# Interface variants of a minibinder against a bacterial nucleotidyltransferase domain

The starting design was a 79-residue minibinder of four helices, modelled against a bacterial polymerase beta nucleotidyltransferase domain-containing protein. All structures and binding effects described here were computed, and none was measured.

Target sequence: MRFLKVITSRDGRPINFSEIESPLNKLCKKFNILLLYLFGSYALGYANRLSDLDIAFLPKEEFNLDKTLNLLAELQTIFQEEAIDLVDLSKAPLTLIHRVLKEGRCLYACNLRKKIEFESKNETLYYDTAPLRKDYFSALERRIKNGTFGYR

Starting binder: PLSPEERKRRFKRRLDRDAAEMVRAGRLSPEKQAEAYEFFLELVQGYTLRFLMLIIAGLAKHPGDEAFDELVRDVRALR

Modelled complex:
């Protein structure tokens, strides 16, 4: 699927990625972010007025909650959108990282080598461990939805 | 627009209310409230809010401290 050059915010305002590229670059450098991705329904082109803007980031050094929330606040300003769902890829499970890489659009990379290294490493690990992981996340989601987690 | 500090306080208060509601609704014992809050903080840093909402809904369907402990263990095993 081709990524859109423009997405529509919840209030109907267009967000042109070329216009926010410079402030995003400055923000990522300020927070020592290596990679920033858009993923989910906005990246796939089927977002609606109720969709959250799904953003994932890879920090150079571990973020605590306060730093993560500060990053969130600045992203909300840049996108002019309060409904942002922010994921720290250094703390995310491999299945979610894979989803971000598969669905996502890279909005910032500190350099191309770091992007390639991160993406290649995580995709190799994802497929090498697939037999061990075999539907584990999906099975957990199903158990949670059905109320059968724990010994059931 | 809210300041970054106020956004952080509002966000933490929401998670604290979610944990307190679990106890008030009888879904967790009171001694688990702080642990639930810390678990929710953990989830929002490495997962989506959509997944947190799924977790909260699941605990409503299958309440109890043992179910909570198992869920925490299962989620942490994903990492």
């Amino acid at each position: 699927m081709r990524f859109l050059k423009v997405i529509t915010s919840r209030d109907g305002r267009p967000i042109n990625f070329s216009e926010i590229e410079s402030p995003l670059n400055k923000l990522c450098k300020k927070f020592n972010i290596l990679l920033l991705y858009l993923f989910g329904s906005y990246a796939l082109g089927y977002a609606n007025r109720l969709s959250d803007l799904d953003i994932a980031f890879l920090p150079k050094e571990e973020f605590n909650l306060d730093k993560t929330l500060n990053l969130l606040a600045e992203l909300q300003t840049i996108f002019q959108e309060e409904a942002i769902d922010l994921v720290d890829l250094s703390k995310a499970p491999l299945t979610l990282i894979h989803r971000v890489l598969k669905e996502g659009r890279c909005l910032y990379a500190c350099n191309l080598r770091k992007k390639i290294e991160f993406e290649s490493k995580n995709e190799t690990l994802y497929y090498d461990t697939a037999p061990l992981r075999k539907d584990y996340f999906s099975a957990l989601e199903r158990r949670i939805k059905n109320g059968t987690f724990g010994y059931r | 627009p809210l300041s970054p500090e106020e956004r952080k306080r509002r966000f933490k208060r929401r998670l604290d209310r979610d944990a307190a509601e679990m106890v008030r609704a009888g879904r967790l014992s009171p001694e688990k409230q702080a642990e639930a809050y810390e678990f929710f903080l953990e989830l929002v840093q490495g997962y989506t809010l959509r997944f947190l909402m799924l977790i909260i809904a699941g605990l409503a369907k299958h309440p109890g401290d043992e179910a909570f402990d198992e869920l925490v263990r299962d989620v942490r095993a994903l990492r």

Binder helix 1 lay along the target helix spanning Leu65 to Gln76. The end of helix 2 and the start of helix 3 made backbone hydrogen bonds to a target strand, at Asp88 and Asp85. Helices 3 and 4 covered a largely hydrophobic surface formed by target Tyr136, Phe137, Leu140, Ile144 and Phe149.

Each mutant carried one or more swaps in the binder and was compared with the baseline, the best design up to that point. Residues below belong to the binder unless marked as the target's.

## Helix 1 and the surroundings of helix 3

In K12M+F51D, the swaps replaced Lys12, which touched target Leu65 and formed a salt bridge with target Asp66, and Phe51, which rested on target Phe137. The pair was computed to be unfavorable, and the mutant could not be placed reliably on the target. Losing the salt bridge or putting a carboxylate beside an aromatic ring could each have contributed.

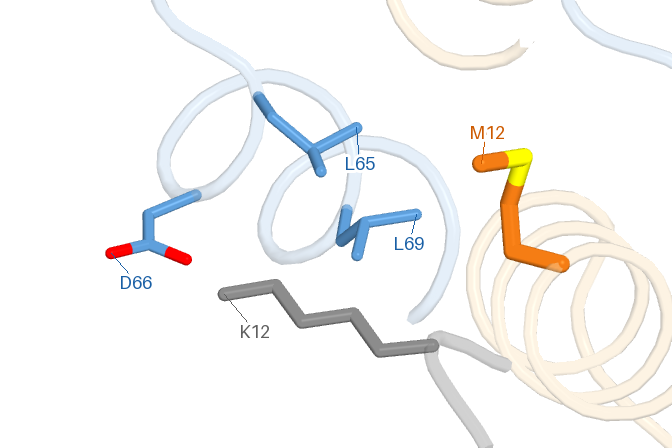
K12M laid onto the earlier design's pose near target Leu65, Asp66 and Leu69, with the old side chain gray, the new one orange and target residues blue. Throughout, dashed lines are the polar contacts of just the one model drawn; the text follows the consensus of the predictions, so the two can differ.

P4S+G46W changed Pro4, which touched target Ala73, and Gly46, which ended helix 2 and grazed target Val87, Asp88, Lys91, Ala92, Pro93 and Leu96. This combination was predicted to impair binding. No dependable bound structure emerged. An indole may not have fitted the space beside the glycine, although the effect of Ser4 was not separated.

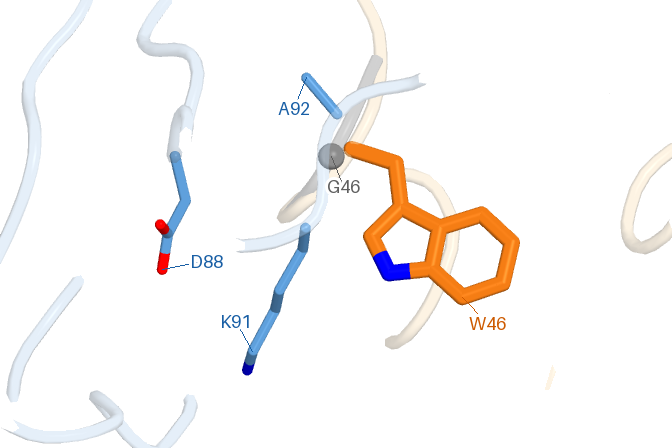
G46W beside target Asp88, Lys91 and Ala92.

H62R altered the loop after helix 3, where His62 lay against target Gly147 and Phe149. Predicted binding was essentially unchanged, and the swap was not kept. Arg62 hydrogen-bonded to the backbone of target Phe149 and contacted target Phe149 and Tyr151, apparently an even trade in this background.

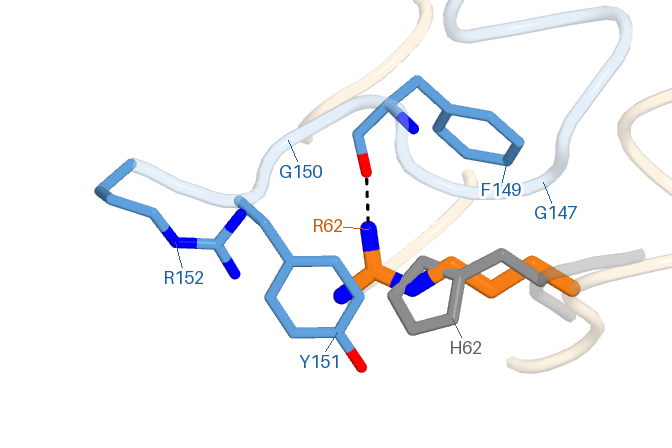
H62R with target Gly147, Phe149, Gly150, Tyr151 and Arg152.

F11R replaced a helix 1 phenylalanine that leaned on target Leu69. It was computed to be strongly favorable and became the baseline. Arg11 kept that contact, reached target Leu72 and hydrogen-bonded to the backbone of target Ile84. Arginine probably suited the site because its aliphatic stem could cover the leucines while its guanidinium reached a backbone carbonyl. Nearby, Lys8 took over the salt bridge to target Asp66 from Lys12, and the Arg7 hydrogen bond moved from target Gln76 to Thr77.

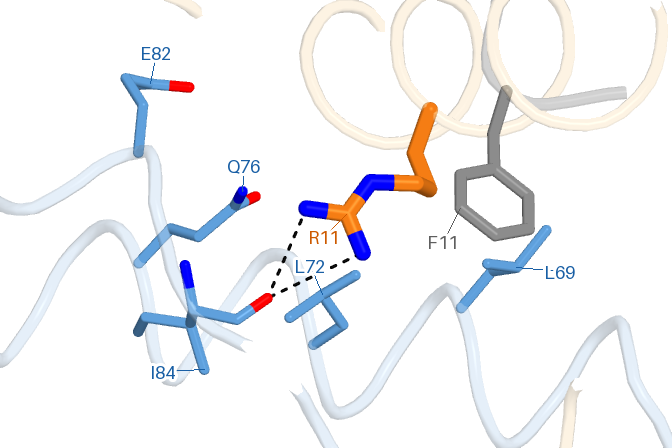
F11R among target Leu69, Leu72, Gln76, Glu82 and Ile84.

## Around the junction of helices 2 and 3

L49S changed the start of helix 3, where Leu49 lay against target Asp85 and bonded to it through its own backbone. The swap was computed to be neutral and was set aside. Ser49 retained the backbone bond and added a side-chain hydrogen bond to the same aspartate, which may have just offset the lost packing.

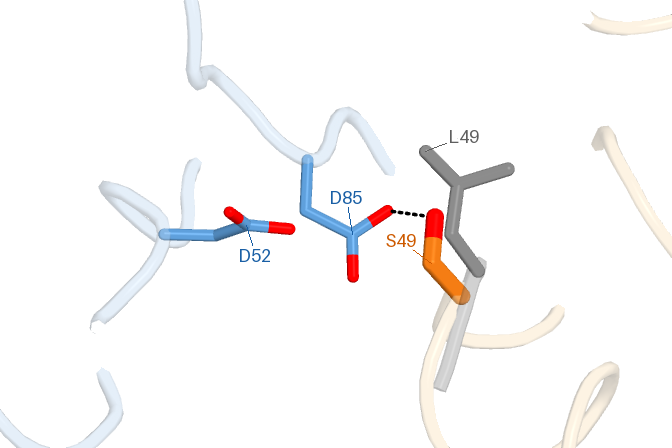
L49S near target Asp52 and Asp85.

G46L+L78H combined a swap at Gly46, which skimmed the target strand and adjoining loop, with one at Leu78, seated on target Tyr136, Phe137 and Leu140. Together they were predicted to impair binding severely, and the binder's position became uncertain. Crowding at position 46 and a polar ring on a hydrophobic patch were both plausible causes.

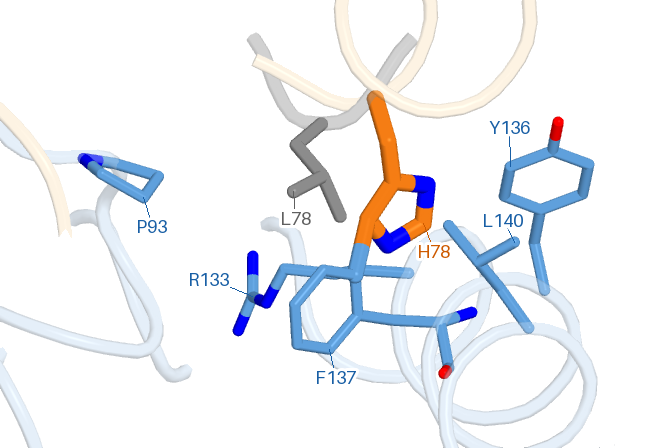
L78H with target Pro93, Arg133, Tyr136, Phe137 and Leu140.

G46S placed a small side chain at the same glycine, close to target Asp88 and Lys91. The result was computed to be unfavorable. Ser46 contacted target Lys91, but neighboring Gln45 lost its backbone-to-backbone hydrogen bond with target Asp88. This suggested that even serine disturbed the close approach of the two chains.

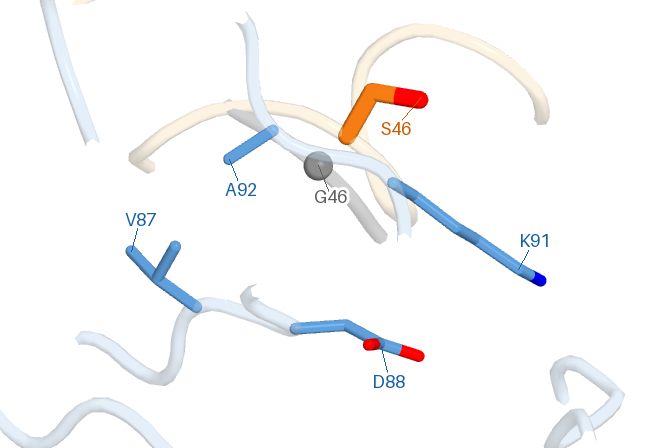
G46S beside target Val87, Asp88, Lys91 and Ala92.

L49R+I55V replaced Leu49, on target Asp85, and Ile55, which only brushed target Ile144. The pair was predicted to improve binding, and both swaps were carried forward. Arg49 kept the backbone bond to target Asp85, Val55 remained peripheral, and Leu15 gained contact with target Leu65. A positive charge near the aspartate may have helped, but no salt bridge appeared, and neither swap could be credited alone.

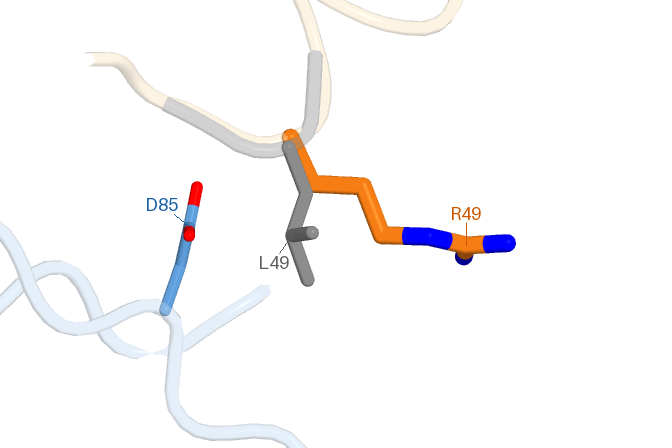
L49R next to target Asp85.

G46I introduced a branched side chain where Gly46 lightly met the target between Val87 and Leu96. It was computed to be highly unfavorable. Ile46 touched target Lys91, while Gln45 lost its packing against that lysine, Thr48 left target Phe39 and Leu15 left target Leu65. The added bulk probably pushed the junction out of place.

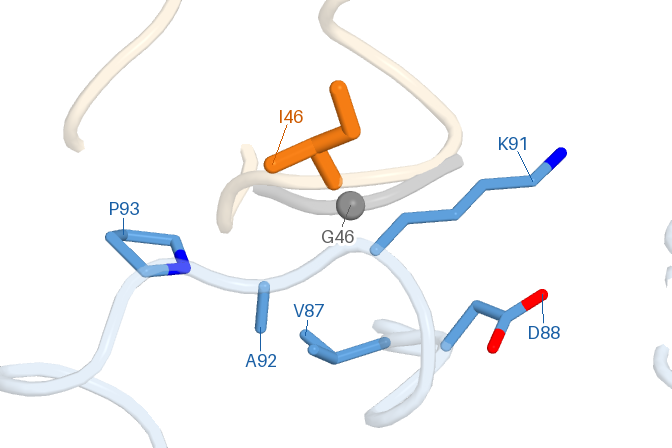
G46I with target Val87, Asp88, Lys91, Ala92 and Pro93.

With G46K, the glycine near target Asp88 became a long, flexible, positively charged residue. This swap was predicted to impair binding greatly, and it yielded no trustworthy complex. Neither flexibility nor a nearby acid seemed to compensate for adding a side chain here.

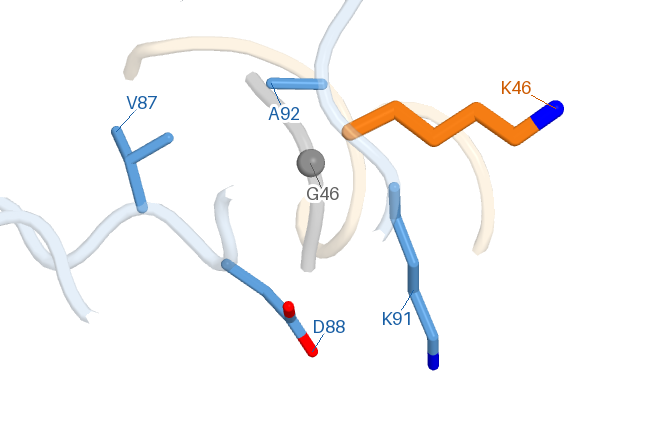
G46K near target Val87, Asp88, Lys91 and Ala92.

## The loops and neighboring helix positions

H62R was tried again, now alongside Arg11, Arg49 and Val55, with His62 resting on target Phe149. Here it was computed to be favorable and entered the baseline. Arg62 preserved the packing and added a hydrogen bond to the backbone of target Phe149, plausibly securing the loop. That bond had also formed in the earlier, neutral mutant, so the contacts did not explain why the background mattered.

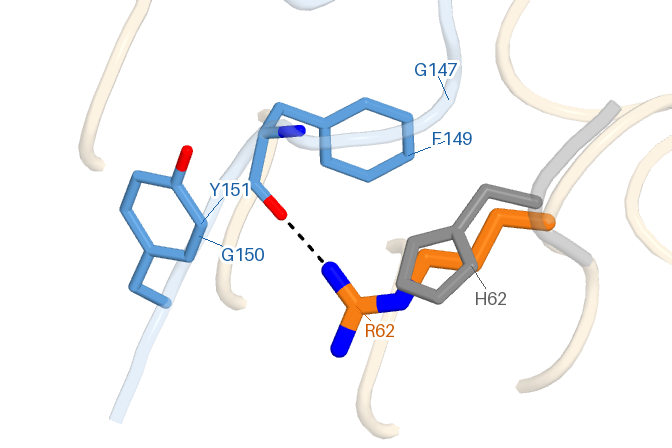
H62R beside target Gly147, Phe149, Gly150 and Tyr151.

Q45M+Y47R changed Gln45, hydrogen-bonded to target Asp88 and Lys91, and Tyr47, which lay on target Pro93 and Phe137. Computed binding hardly moved, and the baseline stood. Met45 kept the backbone bond to target Asp88 and touched target Asn64, Leu65 and Lys91, whereas Arg47 retained only target Pro93. New packing may have balanced the lost hydrogen bonding and aromatic contacts.

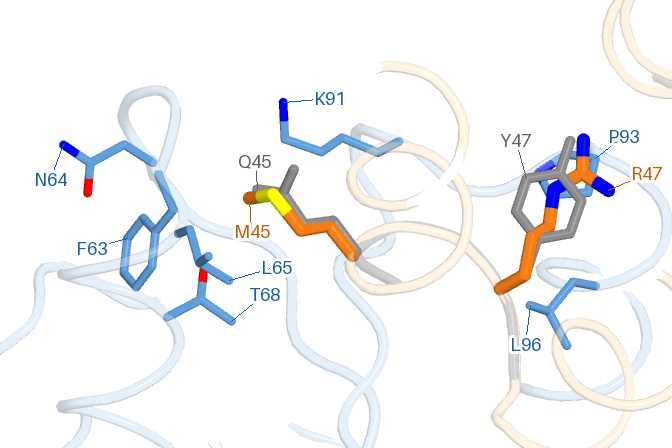
Q45M+Y47R with target Asn64, Leu65, Lys91, Pro93 and nearby residues.

K12I replaced a helix 1 lysine whose only partner in this baseline was target Leu69. The swap was predicted to impair binding sharply, and no reliable binding mode was found. The modest original contact did not account for so large an effect. A beta-branched residue may have fitted the helix or its surroundings poorly.

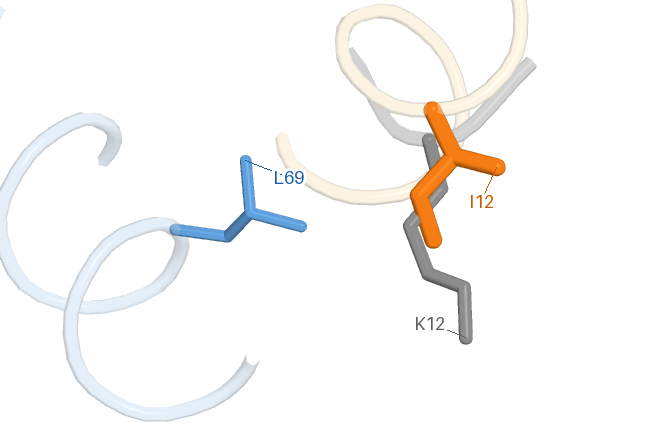
K12I next to target Leu69.

K61E reversed the charge at the end of helix 3, where Lys61 hydrogen-bonded to the backbone of target Lys145. The reversal was computed to be unfavorable. Glu61 made only glancing contact with target Gly147, probably because a carboxylate cannot replace lysine as a donor to a backbone carbonyl.

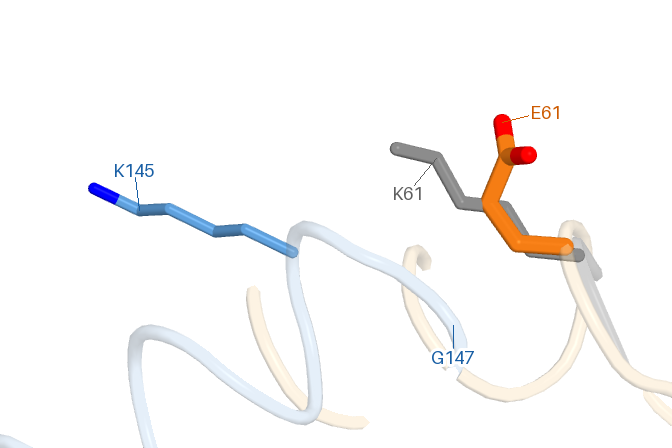
K61E near target Lys145 and Gly147.

## The outer helices and the aromatic patch

L78M exchanged the helix 4 leucine that sat on target Tyr136, Phe137 and Leu140. It made no appreciable difference to predicted binding, so leucine stayed. Met78 touched the same residues, consistent with a patch that accepts nonpolar side chains of similar size.

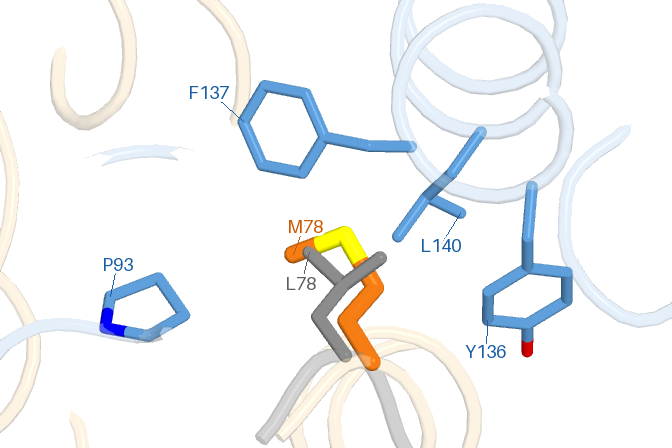
L78M with target Pro93, Tyr136, Phe137 and Leu140.

R7T+R79L removed an arginine from each end of the binder. Arg7 had touched target Ala73 and Gln76, hydrogen-bonded to target Thr77 and formed a salt bridge with target Glu82, while Arg79 had bonded to the backbone of target Lys91. The mutant was computed to be strongly unfavorable, and its placement was unresolved. Threonine was probably too short to reach the same partners and a leucine side chain cannot hydrogen-bond, but the share of each swap was unknown.

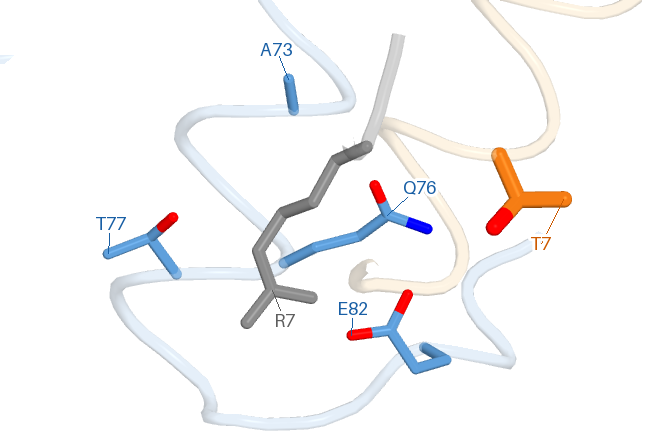
R7T laid onto the earlier design's pose, with target Ala73, Gln76, Thr77 and Glu82.

D74I replaced a helix 4 aspartate that touched target Leu140, paired with target Arg143 and bonded to the backbone of target Gly150. The change was predicted to impair binding. Ile74 kept only the leucine contact, and Phe51 and Leu54 lost some packing on the target helix. This edge of the hydrophobic surface appeared to favor a charged hydrogen-bond acceptor.

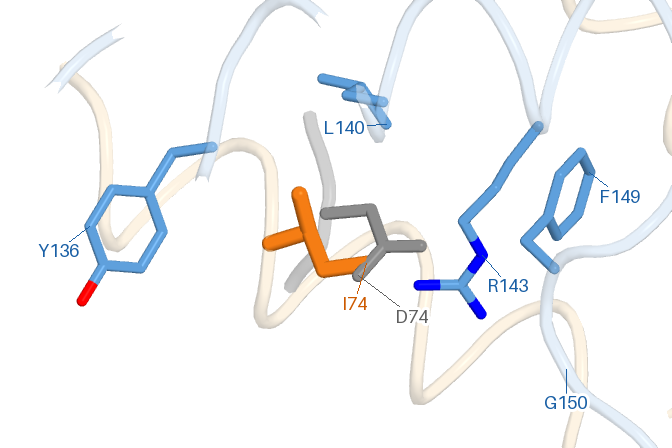
D74I among target Tyr136, Leu140, Arg143, Phe149 and Gly150.

R11Y+R79E changed Arg11, which covered target Leu69 and Leu72 and by now bonded to the backbones of target Glu82 and Ile84, and Arg79, bonded to the backbone of target Lys91. These swaps were predicted to impair binding severely. Tyr11 kept the leucine contacts without the hydrogen bonds, and Glu79 found no stable partner. The loss of donors to the target backbone was the likely cause, at either position or both.

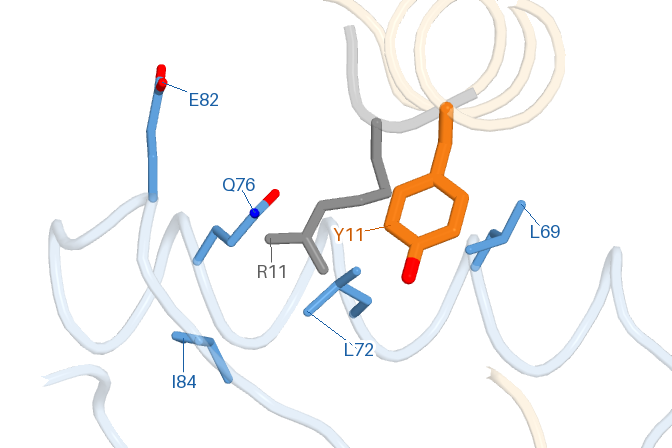
R11Y with target Leu69, Leu72, Gln76, Glu82 and Ile84.

Y47H put a smaller ring in place of the loop tyrosine lying on target Pro93 and Phe137. The computed effect was negligible, and tyrosine was retained. His47 touched only the proline, suggesting that this position's contact with target Phe137 contributed little.

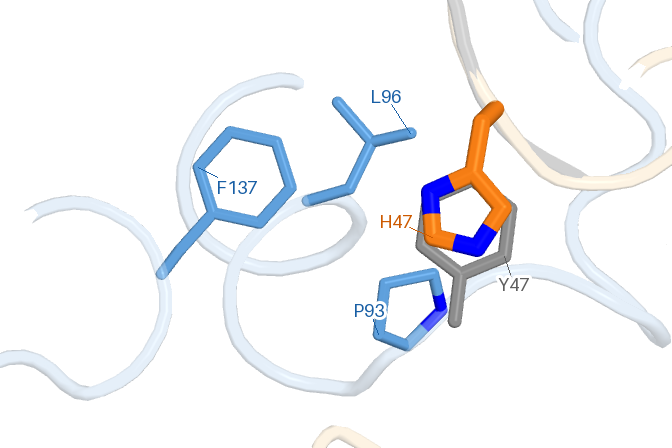
Y47H near target Pro93, Leu96 and Phe137.

## The resulting interface

The best design carried F11R+L49R+I55V+H62R and was predicted to bind far better than the start.

Final binder: PLSPEERKRRRKRRLDRDAAEMVRAGRLSPEKQAEAYEFFLELVQGYTRRFLMLVIAGLAKRPGDEAFDELVRDVRALR

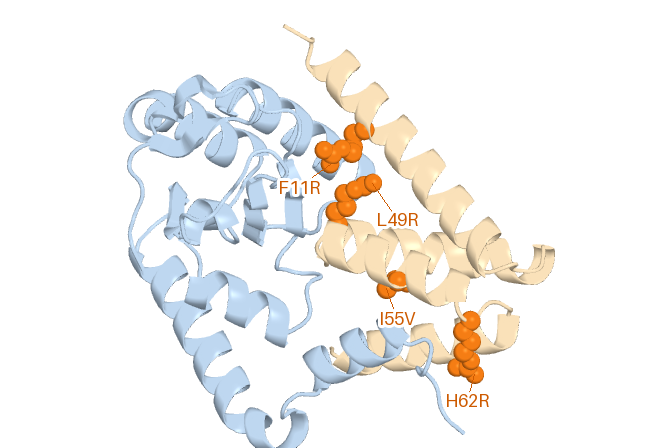
The whole final complex, with the target pale blue, the binder pale orange and side chains that differ from the start as orange spheres.

The predictions favored long, basic side chains that donated hydrogen bonds to the target backbone. Arg11 was the clearest case, combining those bonds with packing on target Leu69 and Leu72. Lys61 followed the pattern, as did Arg62, though its benefit depended on the background. Arg7 and Arg79 also appeared worth keeping, and Arg49 with Val55 was favorable, but that evidence came only from paired swaps.

On the target surface from Tyr136 to Phe149, the favored design placed nonpolar Phe51, Leu54, Leu71 and Leu78, with acidic Asp74 facing target Arg143. There was room for variation: Ser49, His47, Met78 and the Met45 and Arg47 pair were each computed to be about neutral.

At the junction beside the target strand, the predictions favored Gly46, probably because it let the Gln45 backbone approach target Asp88 without crowding. They argued against every replacement tried there, and against isoleucine for Lys12 or Asp74 and glutamate for Lys61. Less certainly, since these swaps were never isolated, they also argued against polar or charged residues in place of Phe51 and Leu78.